# A minibinder against bacterial adenosylcobinamide kinase

A phenylalanine on a helix of bacterial adenosylcobinamide kinase marks this site, its ring meeting a cluster of nonpolar side chains from an 88-residue minibinder.

Target sequence: MGKLIFITGGARSGKSSYAEKLAISLGGDILYIATSKPFDEEMKERVKKHRERRPKNWGTLEAYKDFDSKLLIETKGKSGVLLDCITNMVTNLIFEKLPSEENITTRDAEKVQKYVEDEIEKLIRVIENIDMPFIIVTNEVGMSLVPEYPLGRLFRDIAGFVNQMLAKKADEVYLCISGIPMKIK

Starting binder: MKGKSLEELLLEVVEEVKEEGILSEEEAERNKRAVDFLRMFMGDEDDDTKEEAVRYFKKLLRNKFNPRQVSINFLVDFQPAEMEALQN

That residue is the target's Phe155, and it faces binder helix 2. Binder helix 3 lies by the target's Glu42 and Arg46, while helix 4 runs from the target's Phe95 past Met43 to His50. All structures here are predicted, and every change in binding is a computational estimate rather than a measurement. Each mutant makes one edit to the parent sequence, meaning the best binder up to that point.

## Glu82 to Asp

Changing Glu82 to Asp in helix 4 leaves the ranking about the same. Glutamate lies against the target's Arg12 and hydrogen-bonds to the Ser13 backbone, whereas the shorter aspartate only grazes His50. Those loop contacts appear dispensable, and the starting design remains the parent sequence.

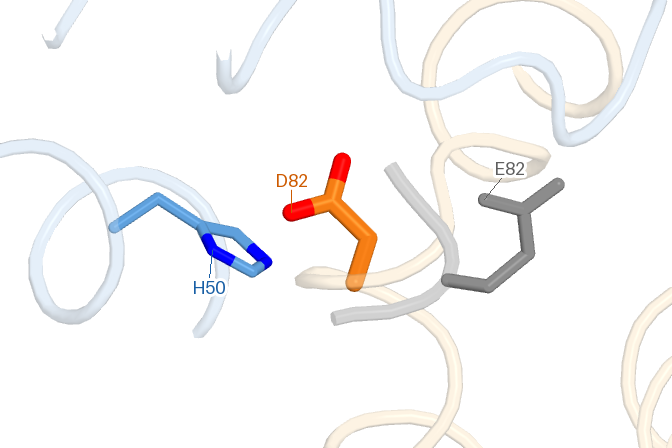
Glu82 to Asp, with the old binder laid onto the new pose, the old side chain gray, the new one orange and the target's His50 blue. Each close-up shows one of several predicted models, with close polar atoms joined by dashes; some don't hold up in repeat predictions, and the text doesn't count them.

## Arg39 to Leu

With Arg39 to Leu in helix 2, the mutant is expected to be a far weaker binder. Arginine touches the target's Leu145 and forms a salt bridge with Glu148. Leucine cannot pair with a charge, but the mutant has no reliable predicted placement, so contacts cannot establish the cause. The edit is dropped.

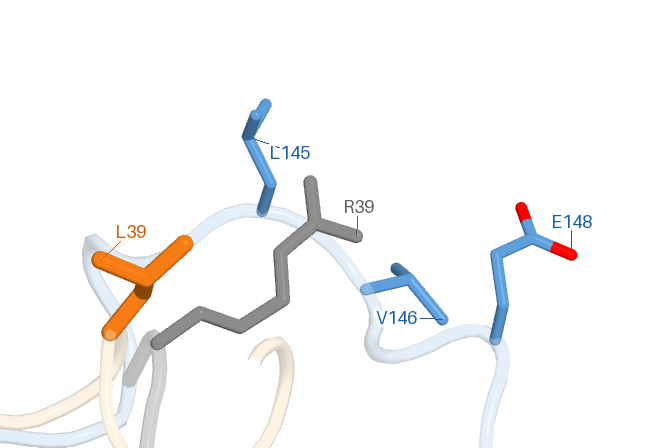
Arg39 to Leu beside the target's Leu145, Val146 and Glu148.

## Phe41 to Leu

The Phe41 to Leu mutant ranks far lower. In the parent sequence, this helix 2 ring rests against the target's Thr87, Asn139 and Phe155. Leucine may fit that space poorly, though the modelled complex is too uncertain to show it. Phenylalanine stays.

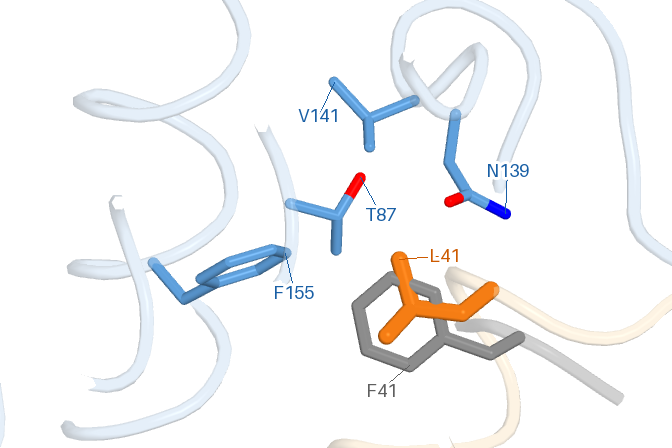
Phe41 to Leu among the target's Thr87, Asn139, Val141 and Phe155.

## Asp77 to Phe

Asp77 to Phe, in helix 4, gives a mutant expected to be a stronger binder. Aspartate's salt bridge to the target's Arg46 gives way to a ring against Met43. Nearby, binder Ile72 gains the target's Lys37 and Phe39, and binder Asn73 moves from the target's Met43 to Pro38. Covering a nonpolar methionine plausibly outweighs the lost charge pair. This mutant becomes the parent sequence.

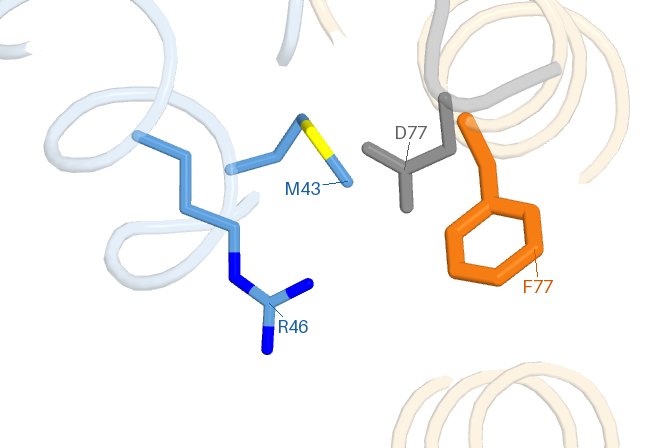
Asp77 to Phe with the target's Met43 and Arg46.

## Arg39 to Asn

Editing Arg39 to Asn makes little difference to the rank. Arginine's bonds to the target's Glu148 and Val146 backbone disappear, and asparagine finds no lasting partner. A new salt bridge from binder Glu45 to the target's Arg12 may compensate. The edit is not kept, but it suggests that lost charge alone does not explain the leucine result.

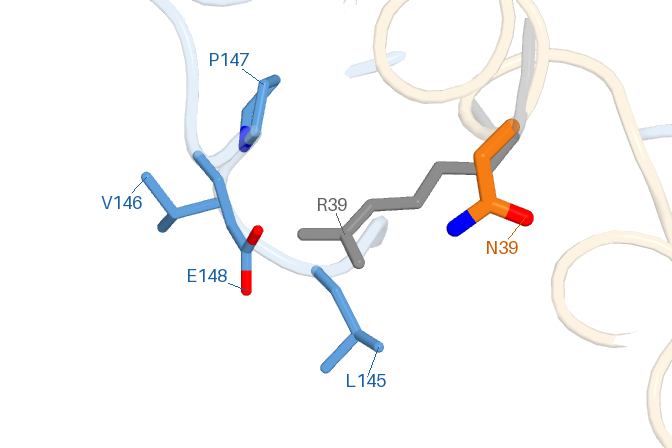
Arg39 to Asn along the target's loop from Leu145 to Glu148.

## Ile72 to Val

The Ile72 to Val mutant ranks level with the parent sequence. Both branched side chains reach from helix 4 to the target's Lys37, Phe39 and Phe95, so isoleucine's extra carbon seems to add little. The parent sequence is unchanged.

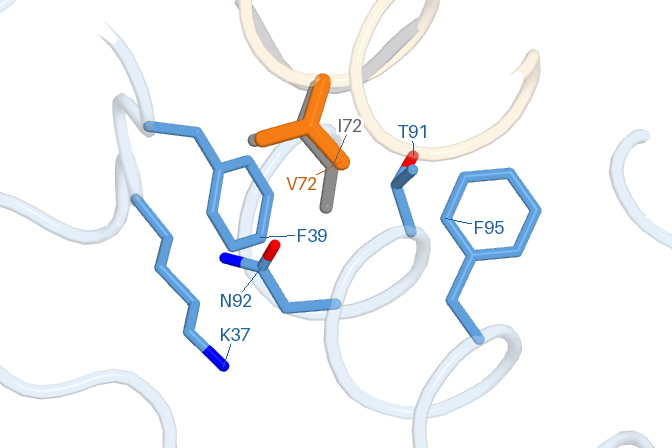
Ile72 to Val near the target's Lys37, Phe39 and Phe95.

## Phe41 to Ile

With Phe41 to Ile, predicted binding is about the same. Isoleucine merely brushes the target's Ala11, Thr87 and Asn139, giving up the ring's contact with Phe155. Binder Glu45 gains a salt bridge to the target's Arg12, while binder Arg39 loses its bridge to Glu148. A ring is apparently not essential here, and the contacts do not explain why leucine, tried in an earlier parent sequence, fares so differently. Phe41 is retained.

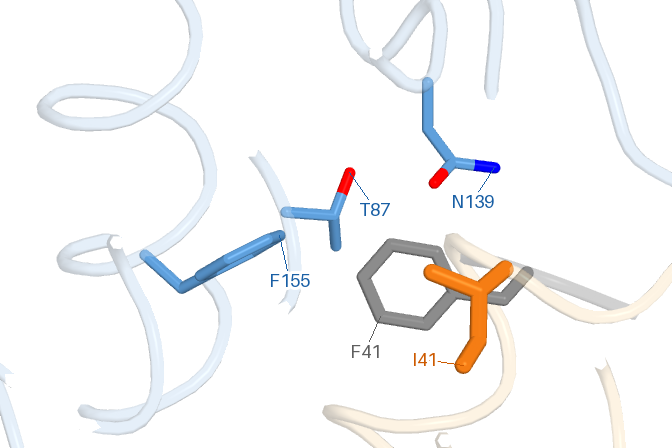
Phe41 to Ile facing the target's Thr87, Asn139 and Phe155.

## Gln79 to Glu

Gln79 to Glu, in helix 4, ranks neither clearly higher nor lower. Glutamine hydrogen-bonds to the target's Asp84 and Asn88 and touches Cys85. Glutamate, lacking the amide's hydrogen-bond donor, keeps only the Asn88 bond. The thinner network carries no evident cost, and the edit is set aside.

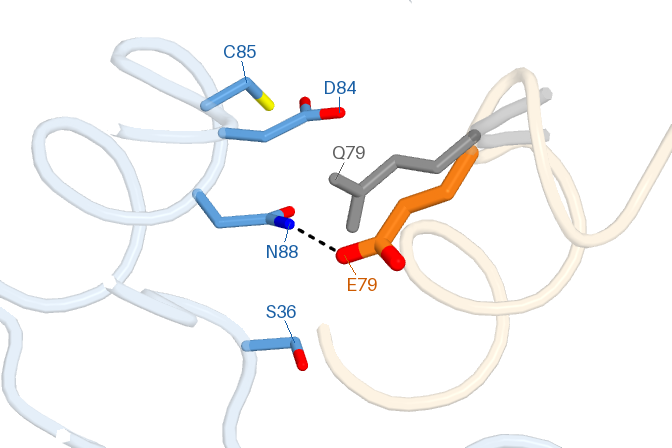
Gln79 to Glu with the target's Ser36, Asp84, Cys85 and Asn88.

## Arg68 to Tyr

Replacing Arg68 with Tyr in helix 4 is expected to leave binding much as it is. Arginine forms a salt bridge with the target's Glu101 and bonds to the Phe95 and Leu98 backbones. Tyrosine still lies against Phe95 and Glu101, and bonds to the Leu98 and Glu101 backbones. With added contacts elsewhere, including binder Glu82 to the target's Lys15, this looks like an even trade. Arginine stays.

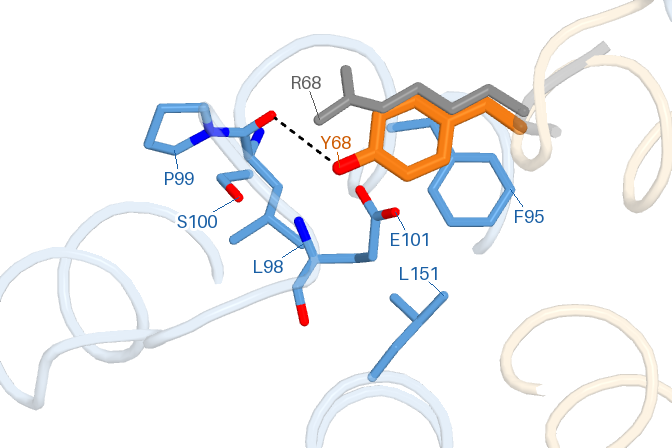
Arg68 to Tyr beside the target's Phe95, Leu98 and Glu101.

## Glu82 to Leu

The rank holds roughly steady for Glu82 to Leu. In this parent sequence glutamate only skims the target's Val47 and His50, and leucine settles against both. The fuller nonpolar contact brings no clear predicted benefit, so the edit is not carried forward.

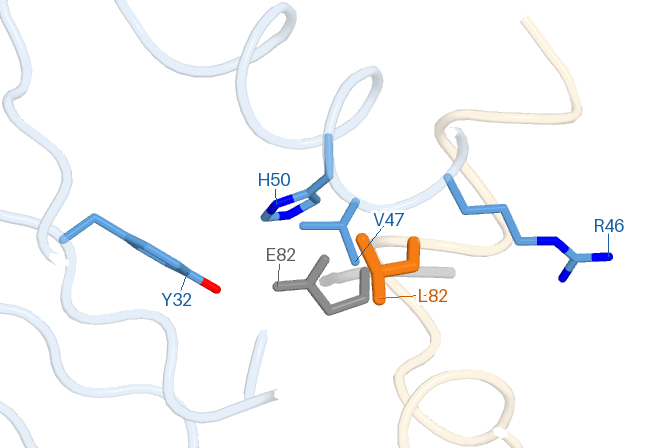
Glu82 to Leu near the target's Tyr32, Arg46, Val47 and His50.

## Phe65 to Lys

Phe65 to Lys, in the loop before helix 4, ranks about equal to the parent sequence. The ring touches the target's Asp40, while lysine forms no persistent contact despite its complementary charge. This position seems to contribute little, and it keeps its phenylalanine.

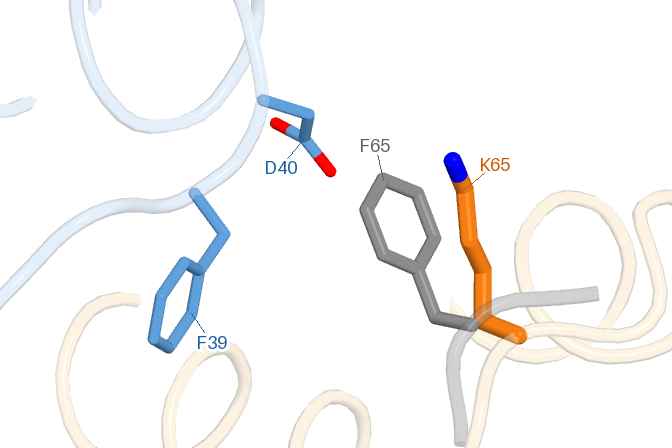
Phe65 to Lys by the target's Phe39 and Asp40.

## Ile72 to Met

The Ile72 to Met mutant is expected to bind about as well as the parent sequence. Methionine keeps the target's Phe39 and Phe95 but loses Lys37. Taken with valine, this suggests that several nonpolar shapes can serve against those rings. Isoleucine remains.

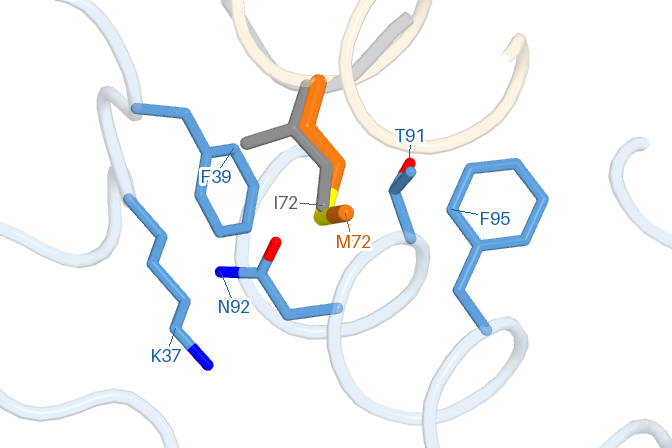
Ile72 to Met among the target's Lys37, Phe39 and Phe95.

## Arg30 to Leu

Changing Arg30 to Leu in helix 2 has no clear effect on rank. Salt bridges to the target's Glu101 and Glu102 vanish, although leucine still touches Glu102 and binder Asn73 gains contact with the target's Asp40. Competition from water may make those charge pairs worth little. The edit is not adopted.

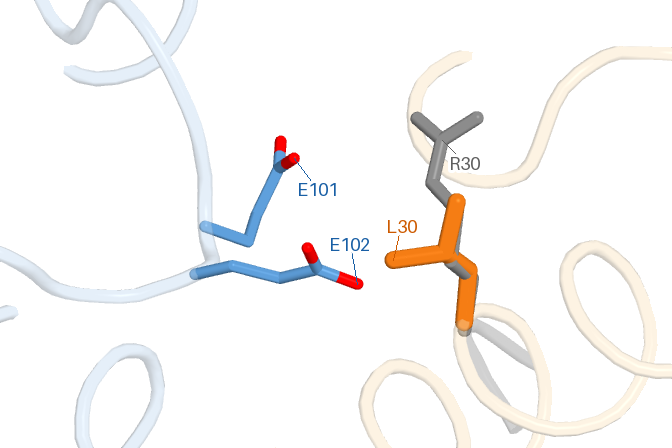
Arg30 to Leu opposite the target's Glu101 and Glu102.

## Tyr56 to Lys

Tyr56 to Lys, in helix 3, yields a mutant expected to be a weaker binder. Tyrosine spreads across the target's Asp40, Glu42 and Met43. Lysine keeps Met43 and forms a salt bridge with Glu42, but loses Asp40 and brings positive charge close to Arg46. Repulsion and the loss of the broad ring probably outweigh the new bridge. Tyrosine is kept.

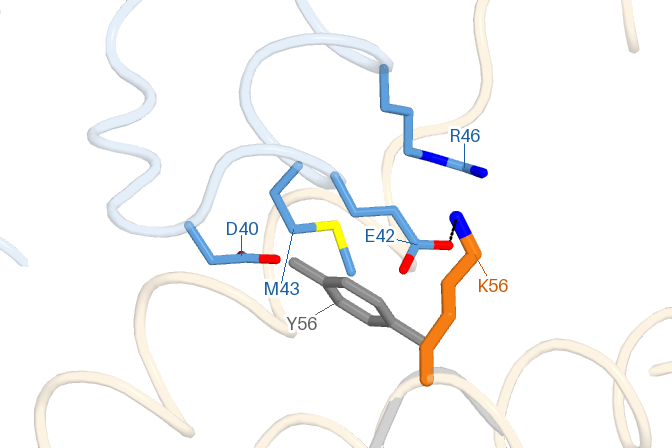
Tyr56 to Lys with the target's Asp40, Glu42, Met43 and Arg46.

## Phe37 to Arg

The Phe37 to Arg mutant ranks lower. Phenylalanine, on helix 2, contacts the target's Thr91 and Phe155, whereas arginine stretches along Phe95, Leu151, Gly152 and Phe155. Binder Met40 meanwhile loses the target's Pro147 and Gly152. The likely costs are a charge in nonpolar surroundings and a disturbed neighbour, despite arginine's wider reach. The parent sequence stands.

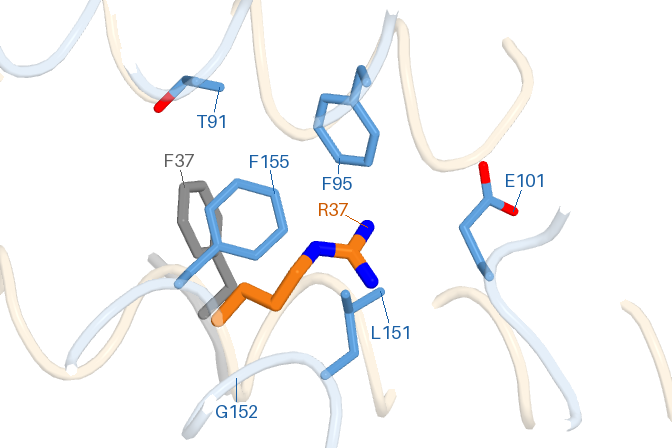
Phe37 to Arg amid the target's Thr91, Phe95, Leu151 and Phe155.

## Ser71 to Ile

With Ser71 to Ile in helix 4, the mutant ranks higher. Both residues touch the target's Phe95, but isoleucine offers the ring a larger hydrocarbon surface in place of a small polar group. That better match probably explains the gain, which comes despite losses elsewhere, such as binder Arg30's bridge to the target's Glu101. Ile71 joins Phe77 in the parent sequence.

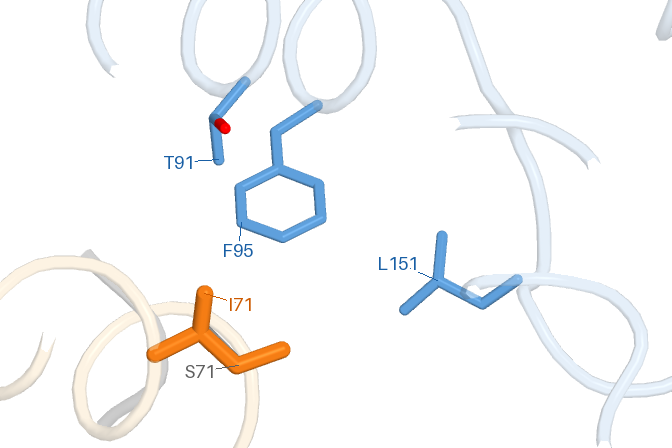
Ser71 to Ile near the target's Thr91, Phe95 and Leu151.

## Pro80 to Leu

The Pro80 to Leu mutant is expected to be a stronger binder. Leucine keeps proline's contacts with the target's Arg46 and His50 and adds Val47, while binder Ile72 gains the target's Thr91. Leucine also restores a backbone hydrogen-bond donor within helix 4. Better nonpolar contact, a more regular helix or both could be responsible. The edit is carried forward.

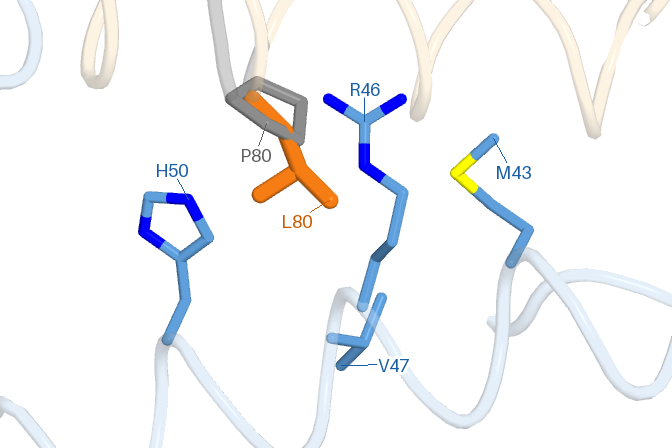
Pro80 to Leu beside the target's Met43, Arg46, Val47 and His50.

## Arg39 to Met

Arg39 to Met leaves the rank essentially unchanged. In this parent sequence arginine contacts only the target's Leu145, and methionine keeps that contact and adds Pro147. Since both asparagine and methionine are tolerated, the leucine result may reflect its particular shape or its earlier parent sequence. Arginine is retained.

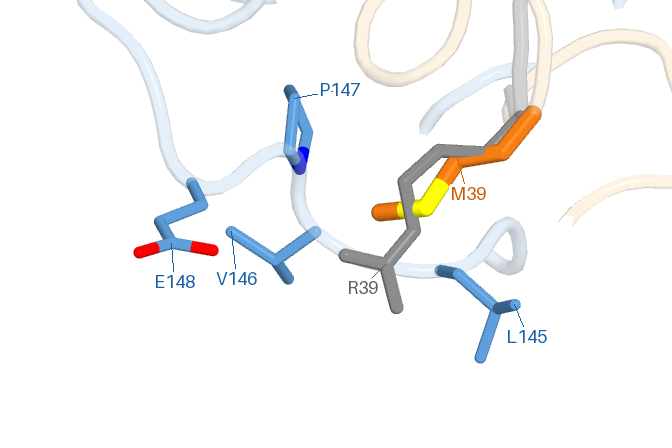
Arg39 to Met alongside the target's Leu145, Val146, Pro147 and Glu148.

## Ser71 to Ile, Asp77 to Phe and Pro80 to Leu together

The best design overall combines these three helix 4 edits. It ranks far higher than the start, and its interface is predicted with confidence.

Final binder: MKGKSLEELLLEVVEEVKEEGILSEEEAERNKRAVDFLRMFMGDEDDDTKEEAVRYFKKLLRNKFNPRQVIINFLVFFQLAEMEALQN

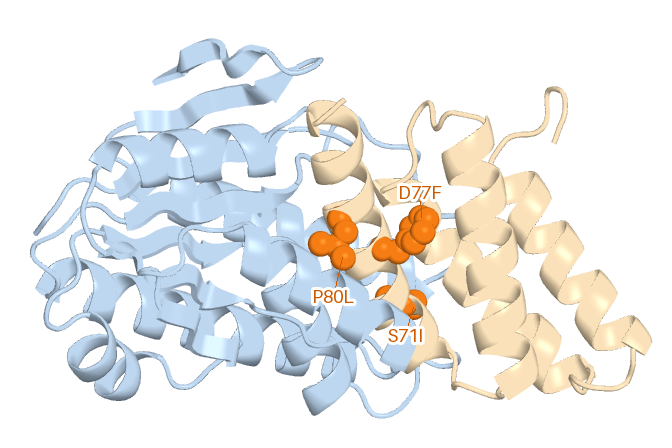
The whole final complex, with the target pale blue, the binder pale orange and the side chains that differ from the start as orange spheres.

The predictions favor substantial nonpolar side chains along binder helix 4: Ile71 against the target's Phe95, Phe77 against its Met43, and Leu80 against its Arg46, Val47 and His50. Binder position 72 accepts isoleucine, valine or methionine. Added hydrophobicity helps only in particular places, since leucine at binder position 30 or 82 changes little.

On helices 2 and 3, they favor keeping the binder's Phe37, Met40 and Phe41 around the target's Phe155, and the binder's Tyr56 over the target's Asp40, Glu42 and Met43. The case for Met40 rests on contacts alone, and isoleucine can stand in for Phe41. Polar contacts look more negotiable, with binder positions 30, 39, 68, 79 and 82 each tolerating at least one replacement.

The predictions disfavor arginine at binder position 37, in the nonpolar patch, and lysine at 56, near the target's Arg46. Leucine at binder position 39 or 41 is also best avoided, although those large drops come from the starting design and remain unexplained.